# Mutating a minibinder against a halobacterial output domain

The target is a halobacterial output domain-containing protein from Halohasta.

Target sequence: MIEDLSPTPADSTGTQTHSFTPSADQSIDVSIIRAVASVSGVDPLSLEPRLYDVVDPDALKRLLNSASSEMRITFLFGVYEVSVTGDGHIFVRDDTTAVQ

Starting binder sequence: PPFTILIGELKRKKEKDGKTYTFYLDTYLEQDEEGIKRIRAIIKRVDEEGNELERMEILFLYEDNTKEVYDEIVKLYEKIIENN

All structures and effects on binding described here come from computational prediction, not from laboratory measurement.

1. Does E72W reduce the binder's affinity for the target? Yes, predicted affinity falls sharply. On the binder's helix, E72 lies against target R62 and L63 and forms a salt bridge with R62. The mutant has no reliable docked position, perhaps because tryptophan is too bulky here. The starting design remains the current lead.

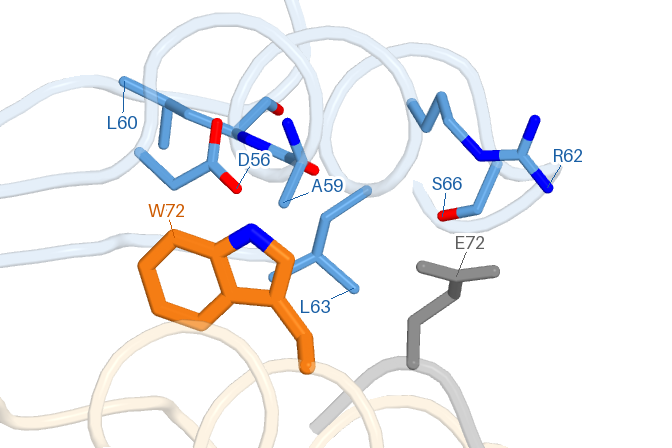
E72W near target R62, L63 and S66, with the old side chain gray, the new one orange and target residues blue. Here and below, any dashes link polar atoms that lie close in one sampled model; the text counts only contacts that most of the models share.

2. Does L59G do anything to binding at all? Yes, it is predicted to weaken it greatly. Binder L59, in the fourth strand, makes a backbone hydrogen bond with target R72, but the mutant cannot be placed with confidence. Flexible glycine probably destabilizes the strand that presents this bond.

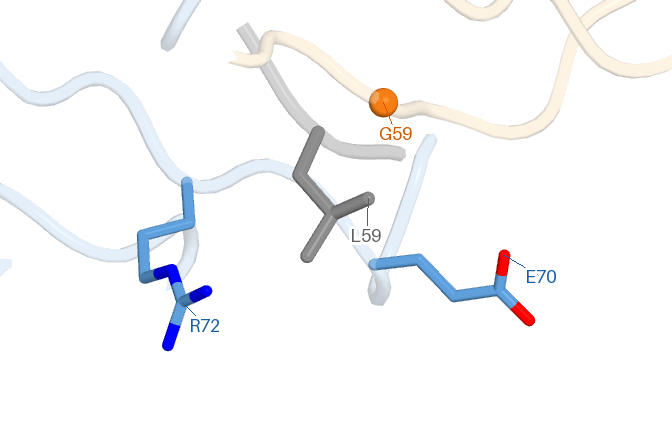
L59G beside target E70 and R72.

3. Is F60V harmful or helpful? Harmful, the prediction suggests. Valine still touches target M71, as phenylalanine does, while target L63 trades its contact with binder E72 for one with I58. The smaller side chain may fill the space beside M71 less well.

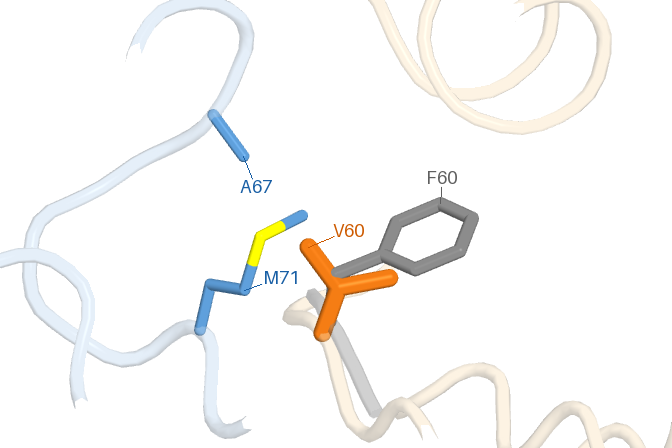
F60V with target A67 and M71.

4. What is E72Y likely to do to binding? Diminish it severely, by prediction. The glutamate's contacts with target R62 and L63 give way to an uncertain placement of the whole binder. A large ring again seems hard to accommodate.

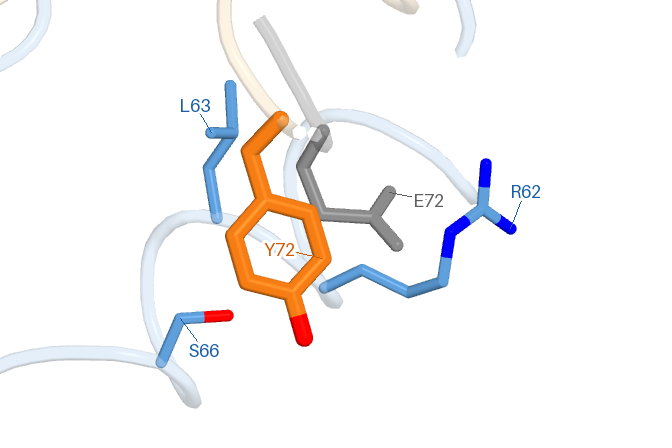
E72Y laid onto the earlier design's pose, near target R62, L63 and S66.

5. Does K79M compromise binding? Yes, modelled binding suffers. From the binder's helix, K79 both touches target D56 and forms a salt bridge with it. Methionine keeps only the touch, which suggests that the positive charge is useful.

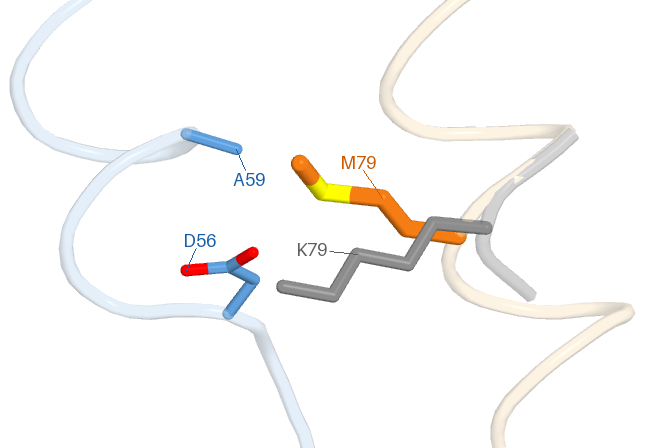
K79M beside target D56 and A59.

6. Would I regret ordering E72F? Probably, as predicted binding gets worse. The binder docks differently, with phenylalanine against target V55, A59, L60 and L63 and no salt bridge to R62. The ring finds hydrophobic partners, but apparently at the cost of a better arrangement.

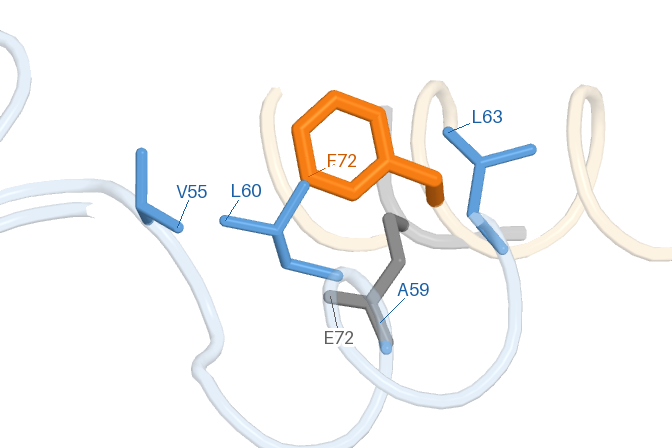
E72F with target V55, A59, L60 and L63, the old binder laid onto the new pose.

7. Does I5Y lower affinity? No, computed affinity increases. Neither isoleucine nor tyrosine makes a consistent target contact from this spot in the binder's first strand, so the contacts do not explain the gain. This mutant becomes the current lead.

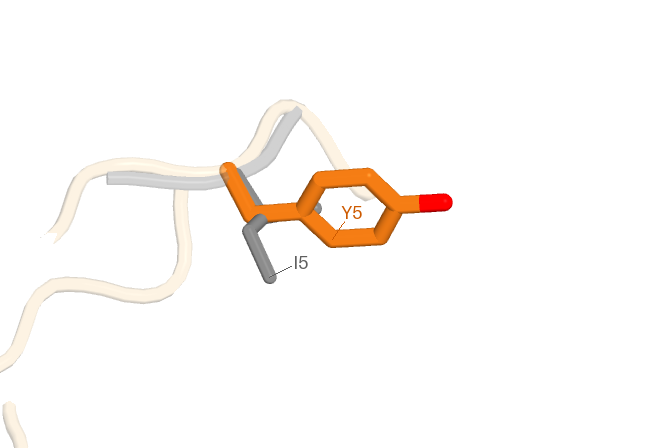
I5Y, with no target residue close enough to draw.

8. Does F60M affect binding at all? Yes, it weakens it in the prediction. Like valine, methionine preserves the contact with target M71 yet falls short of the current lead. Hydrophobicity alone seems insufficient, and the broad, rigid phenylalanine ring may simply fit better.

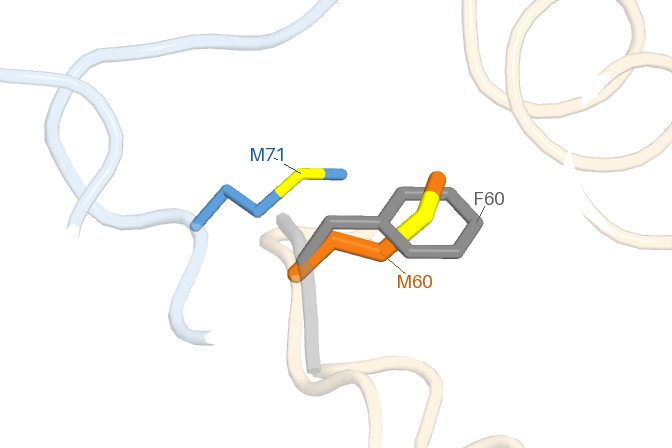
F60M next to target M71.

9. Does M56K hurt or help? It is expected to hurt badly. Binder M56 reaches from the fourth strand into a hydrophobic patch formed by target V55, I73 and F75. With lysine, no dependable complex emerges, plausibly because burying a charge there is costly.

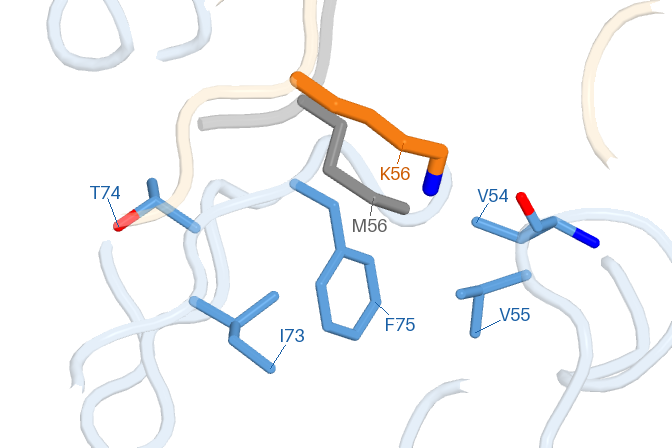
M56K laid onto the earlier design's pose, near target V55, I73 and F75.

10. What will L76E probably do to binding? Weaken it drastically, according to the model. On the binder's helix, L76 rests against target A59, whereas the mutant finds no convincing position. Glutamate likely suits this nonpolar contact poorly and may also be repelled by nearby target D56.

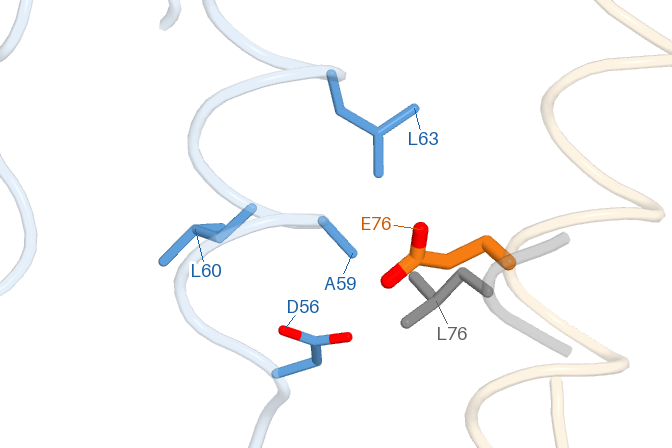
L76E laid onto the earlier design's pose, near target D56, A59, L60 and L63.

11. Is binding compromised by E57L? Yes, predicted binding declines. Binder E57 makes a backbone hydrogen bond with target T74. Leucine instead meets target I73 and F75, and the binder shifts: I58 takes over the bond to T74, M56 loses target V55 and I73, and R38 loses its salt bridge to target E70. The new hydrophobic side chain may pull the strand out of register.

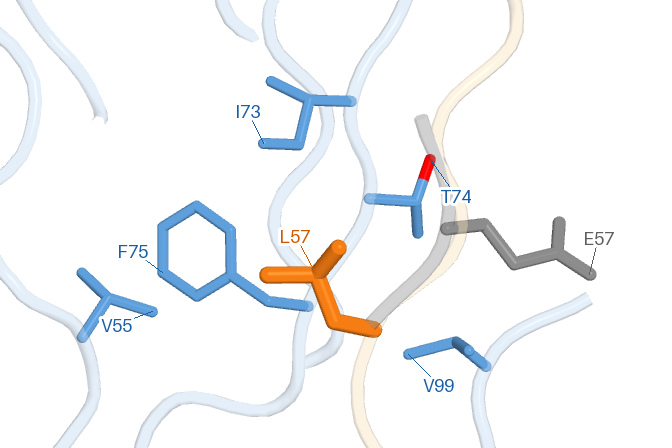
E57L with target V55, I73, T74 and F75.

12. Is E63I an order I would regret? Probably, since modelled binding is far worse. Binder E63 sits in a loop and only grazes target S68, yet the mutant's docking is uncertain. So faint a contact does not explain the loss, though the loop itself may need a polar residue.

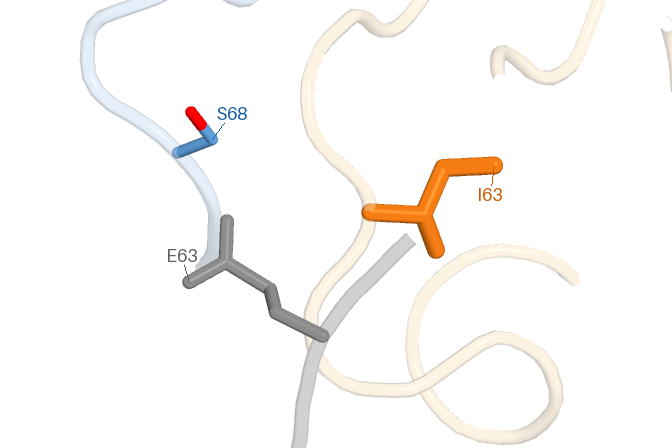
E63I near target S68.

13. Does E72N cost the binder affinity? No, affinity is predicted to rise. Asparagine gives up the salt bridge with target R62 but touches R62 and L63 and hydrogen-bonds to S66. Binder D64 gains contact with target A67 and hydrogen bonds to S68, while the links from binder R38 to target E70 and binder N65 to target S66 disappear. A compact polar residue may let the helix and loop settle where the aromatics could not. The current lead is now I5Y/E72N.

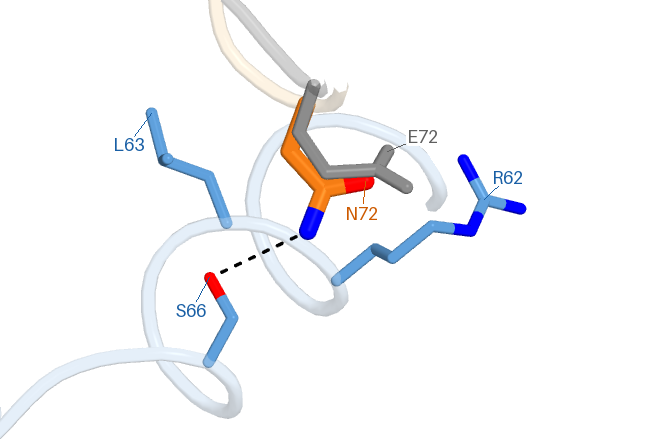
E72N with target R62, L63 and S66.

14. Does R55F make any difference to binding? Yes, it strengthens it in the model. Binder R55 only brushes target T74, F75 and L76, whereas F55 makes a backbone hydrogen bond with L76. Phenylalanine favors strand geometry, so it may help extend the pairing. Binder R38 regains its salt bridge and binder L76 reaches target D56, though N72 loses its bond to target S66. The current lead becomes I5Y/R55F/E72N.

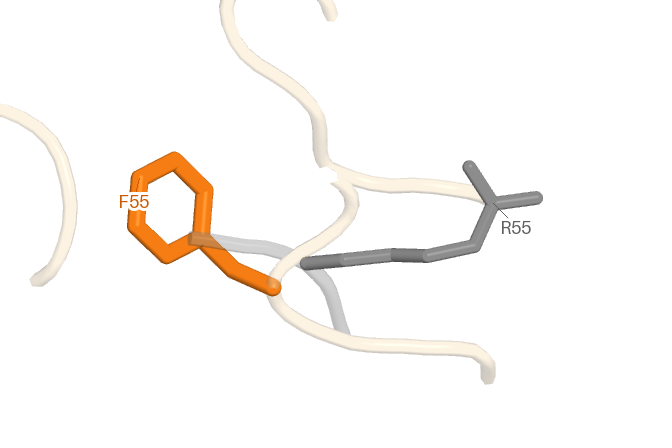
R55F, with no target residue near enough to be drawn.

15. Is R38F a help or a harm? Neither, going by the prediction. On the binder's third strand, phenylalanine loses arginine's salt bridge to target E70 and finds no lasting replacement. That bridge appears dispensable, but with no clear gain the current lead keeps R38.

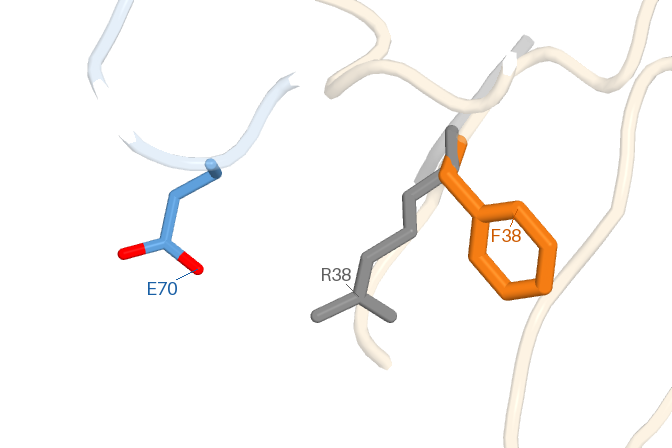
R38F near target E70.

16. How is N83Y likely to change binding? It is expected to diminish it. At the end of the binder's helix, N83 hydrogen-bonds to the backbone of target D53. Tyrosine merely skims D53, and binder L76 loses target D56, so the ring may be too large to sit closely.

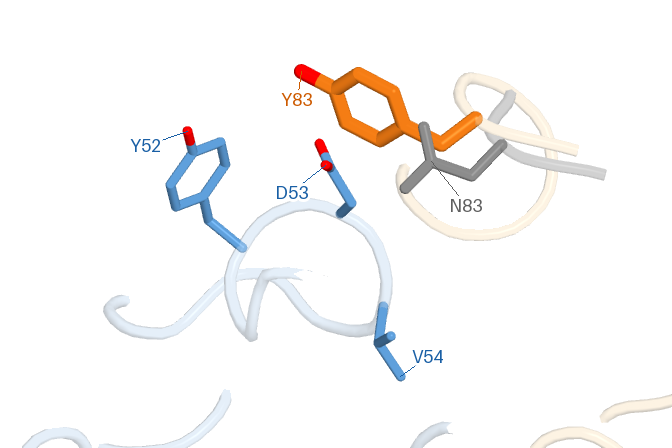
N83Y beside target Y52, D53 and V54.

17. Does E57Q undermine binding? No, predicted binding is about the same. Glutamine keeps the backbone hydrogen bond with target T74. Set beside the leucine result, this suggests that the position prefers a polar residue but needs no charge. The current lead retains E57.

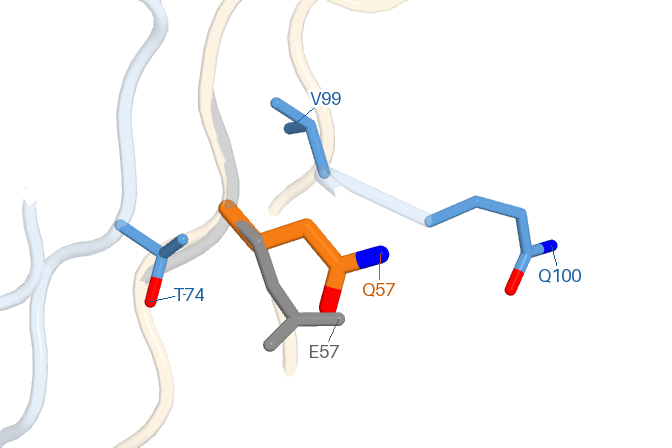
E57Q with target T74, V99 and Q100.

18. Would ordering N83H be cause for regret? Probably, because computed binding worsens. Histidine preserves the hydrogen bond to target D53, but binder D64 loses its hold on target A67 and S68. New contacts from binder N65 to target S66 and binder L76 to target L63 apparently do not compensate. As with tyrosine, a ring here may disturb how the helix sits.

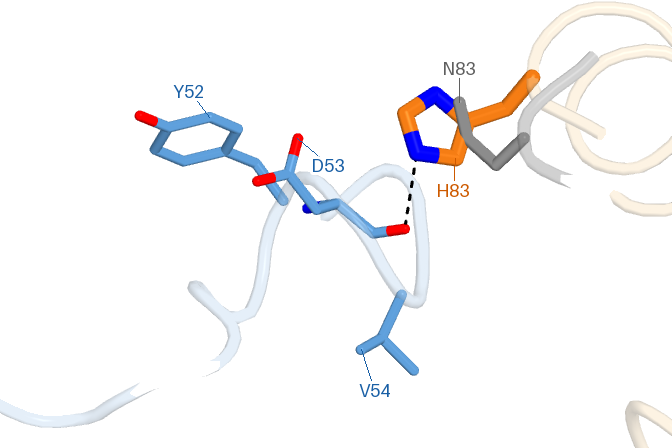
N83H beside target Y52, D53 and V54.

19. Does L61I reduce affinity? Yes, modelled affinity drops. Both side chains touch target E70, but with isoleucine, binder D64 loses packing against target A67 and S68, and binder E68 loses target S66. Branching close to the backbone may alter the end of the strand and displace the following loop.

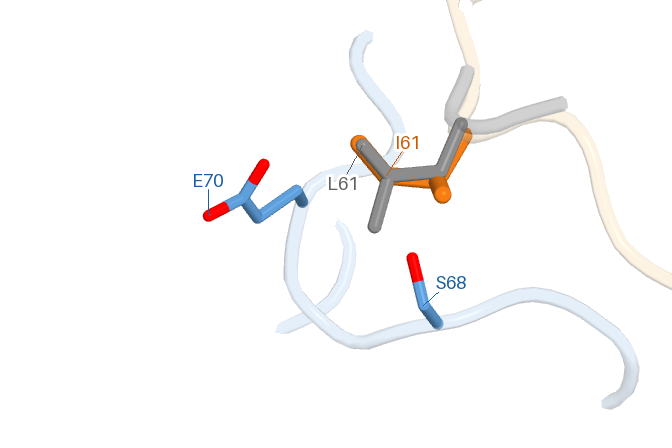
L61I with target S68 and E70.

The best design overall is I5Y/R55F/E72N, which has a confidently modelled interface and is predicted to bind far better than the starting design.

Final binder sequence: PPFTYLIGELKRKKEKDGKTYTFYLDTYLEQDEEGIKRIRAIIKRVDEEGNELEFMEILFLYEDNTKEVYDNIVKLYEKIIENN

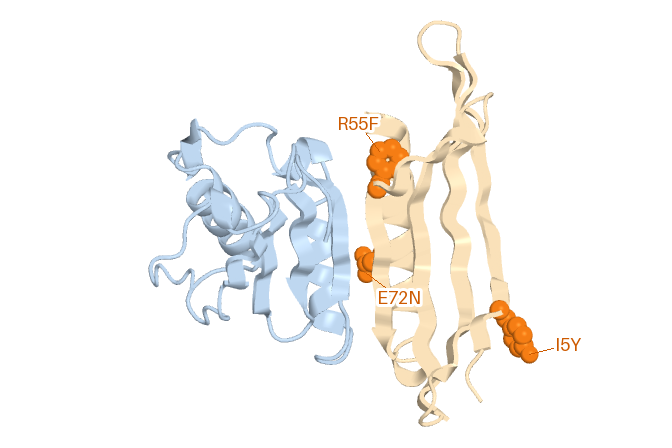
The whole final complex, with the target pale blue, the binder pale orange and the side chains of I5Y, R55F and E72N as orange spheres.

What does this target want from a binder? The predictions favor a strand that pairs with its own, through backbone hydrogen bonds from binder F55, E57 and L59 to target L76, T74 and R72. Between these, hydrophobic binder residues M56, I58 and F60 cover target V55, L63, M71, I73 and F75. Position 60 does best with phenylalanine, 61 with leucine, and 57 with polar glutamate or glutamine.

The predictions also favor a helix lying across target residues 53 to 66. It does best with compact asparagines at binder positions 72 and 83, nonpolar leucine at 76, and positively charged lysine at 79 beside target D56. In the connecting loop, binder D64 hydrogen-bonds to target S68. Binder Y5 is favored for reasons the contacts leave open, while the R38 salt bridge seems optional.

The binder changes to avoid, on these predictions, are charges at 56 or 76, glycine at 59, leucine at 57, isoleucine at 61 or 63, loss of the charge at 79, and aromatic rings at 72 or 83.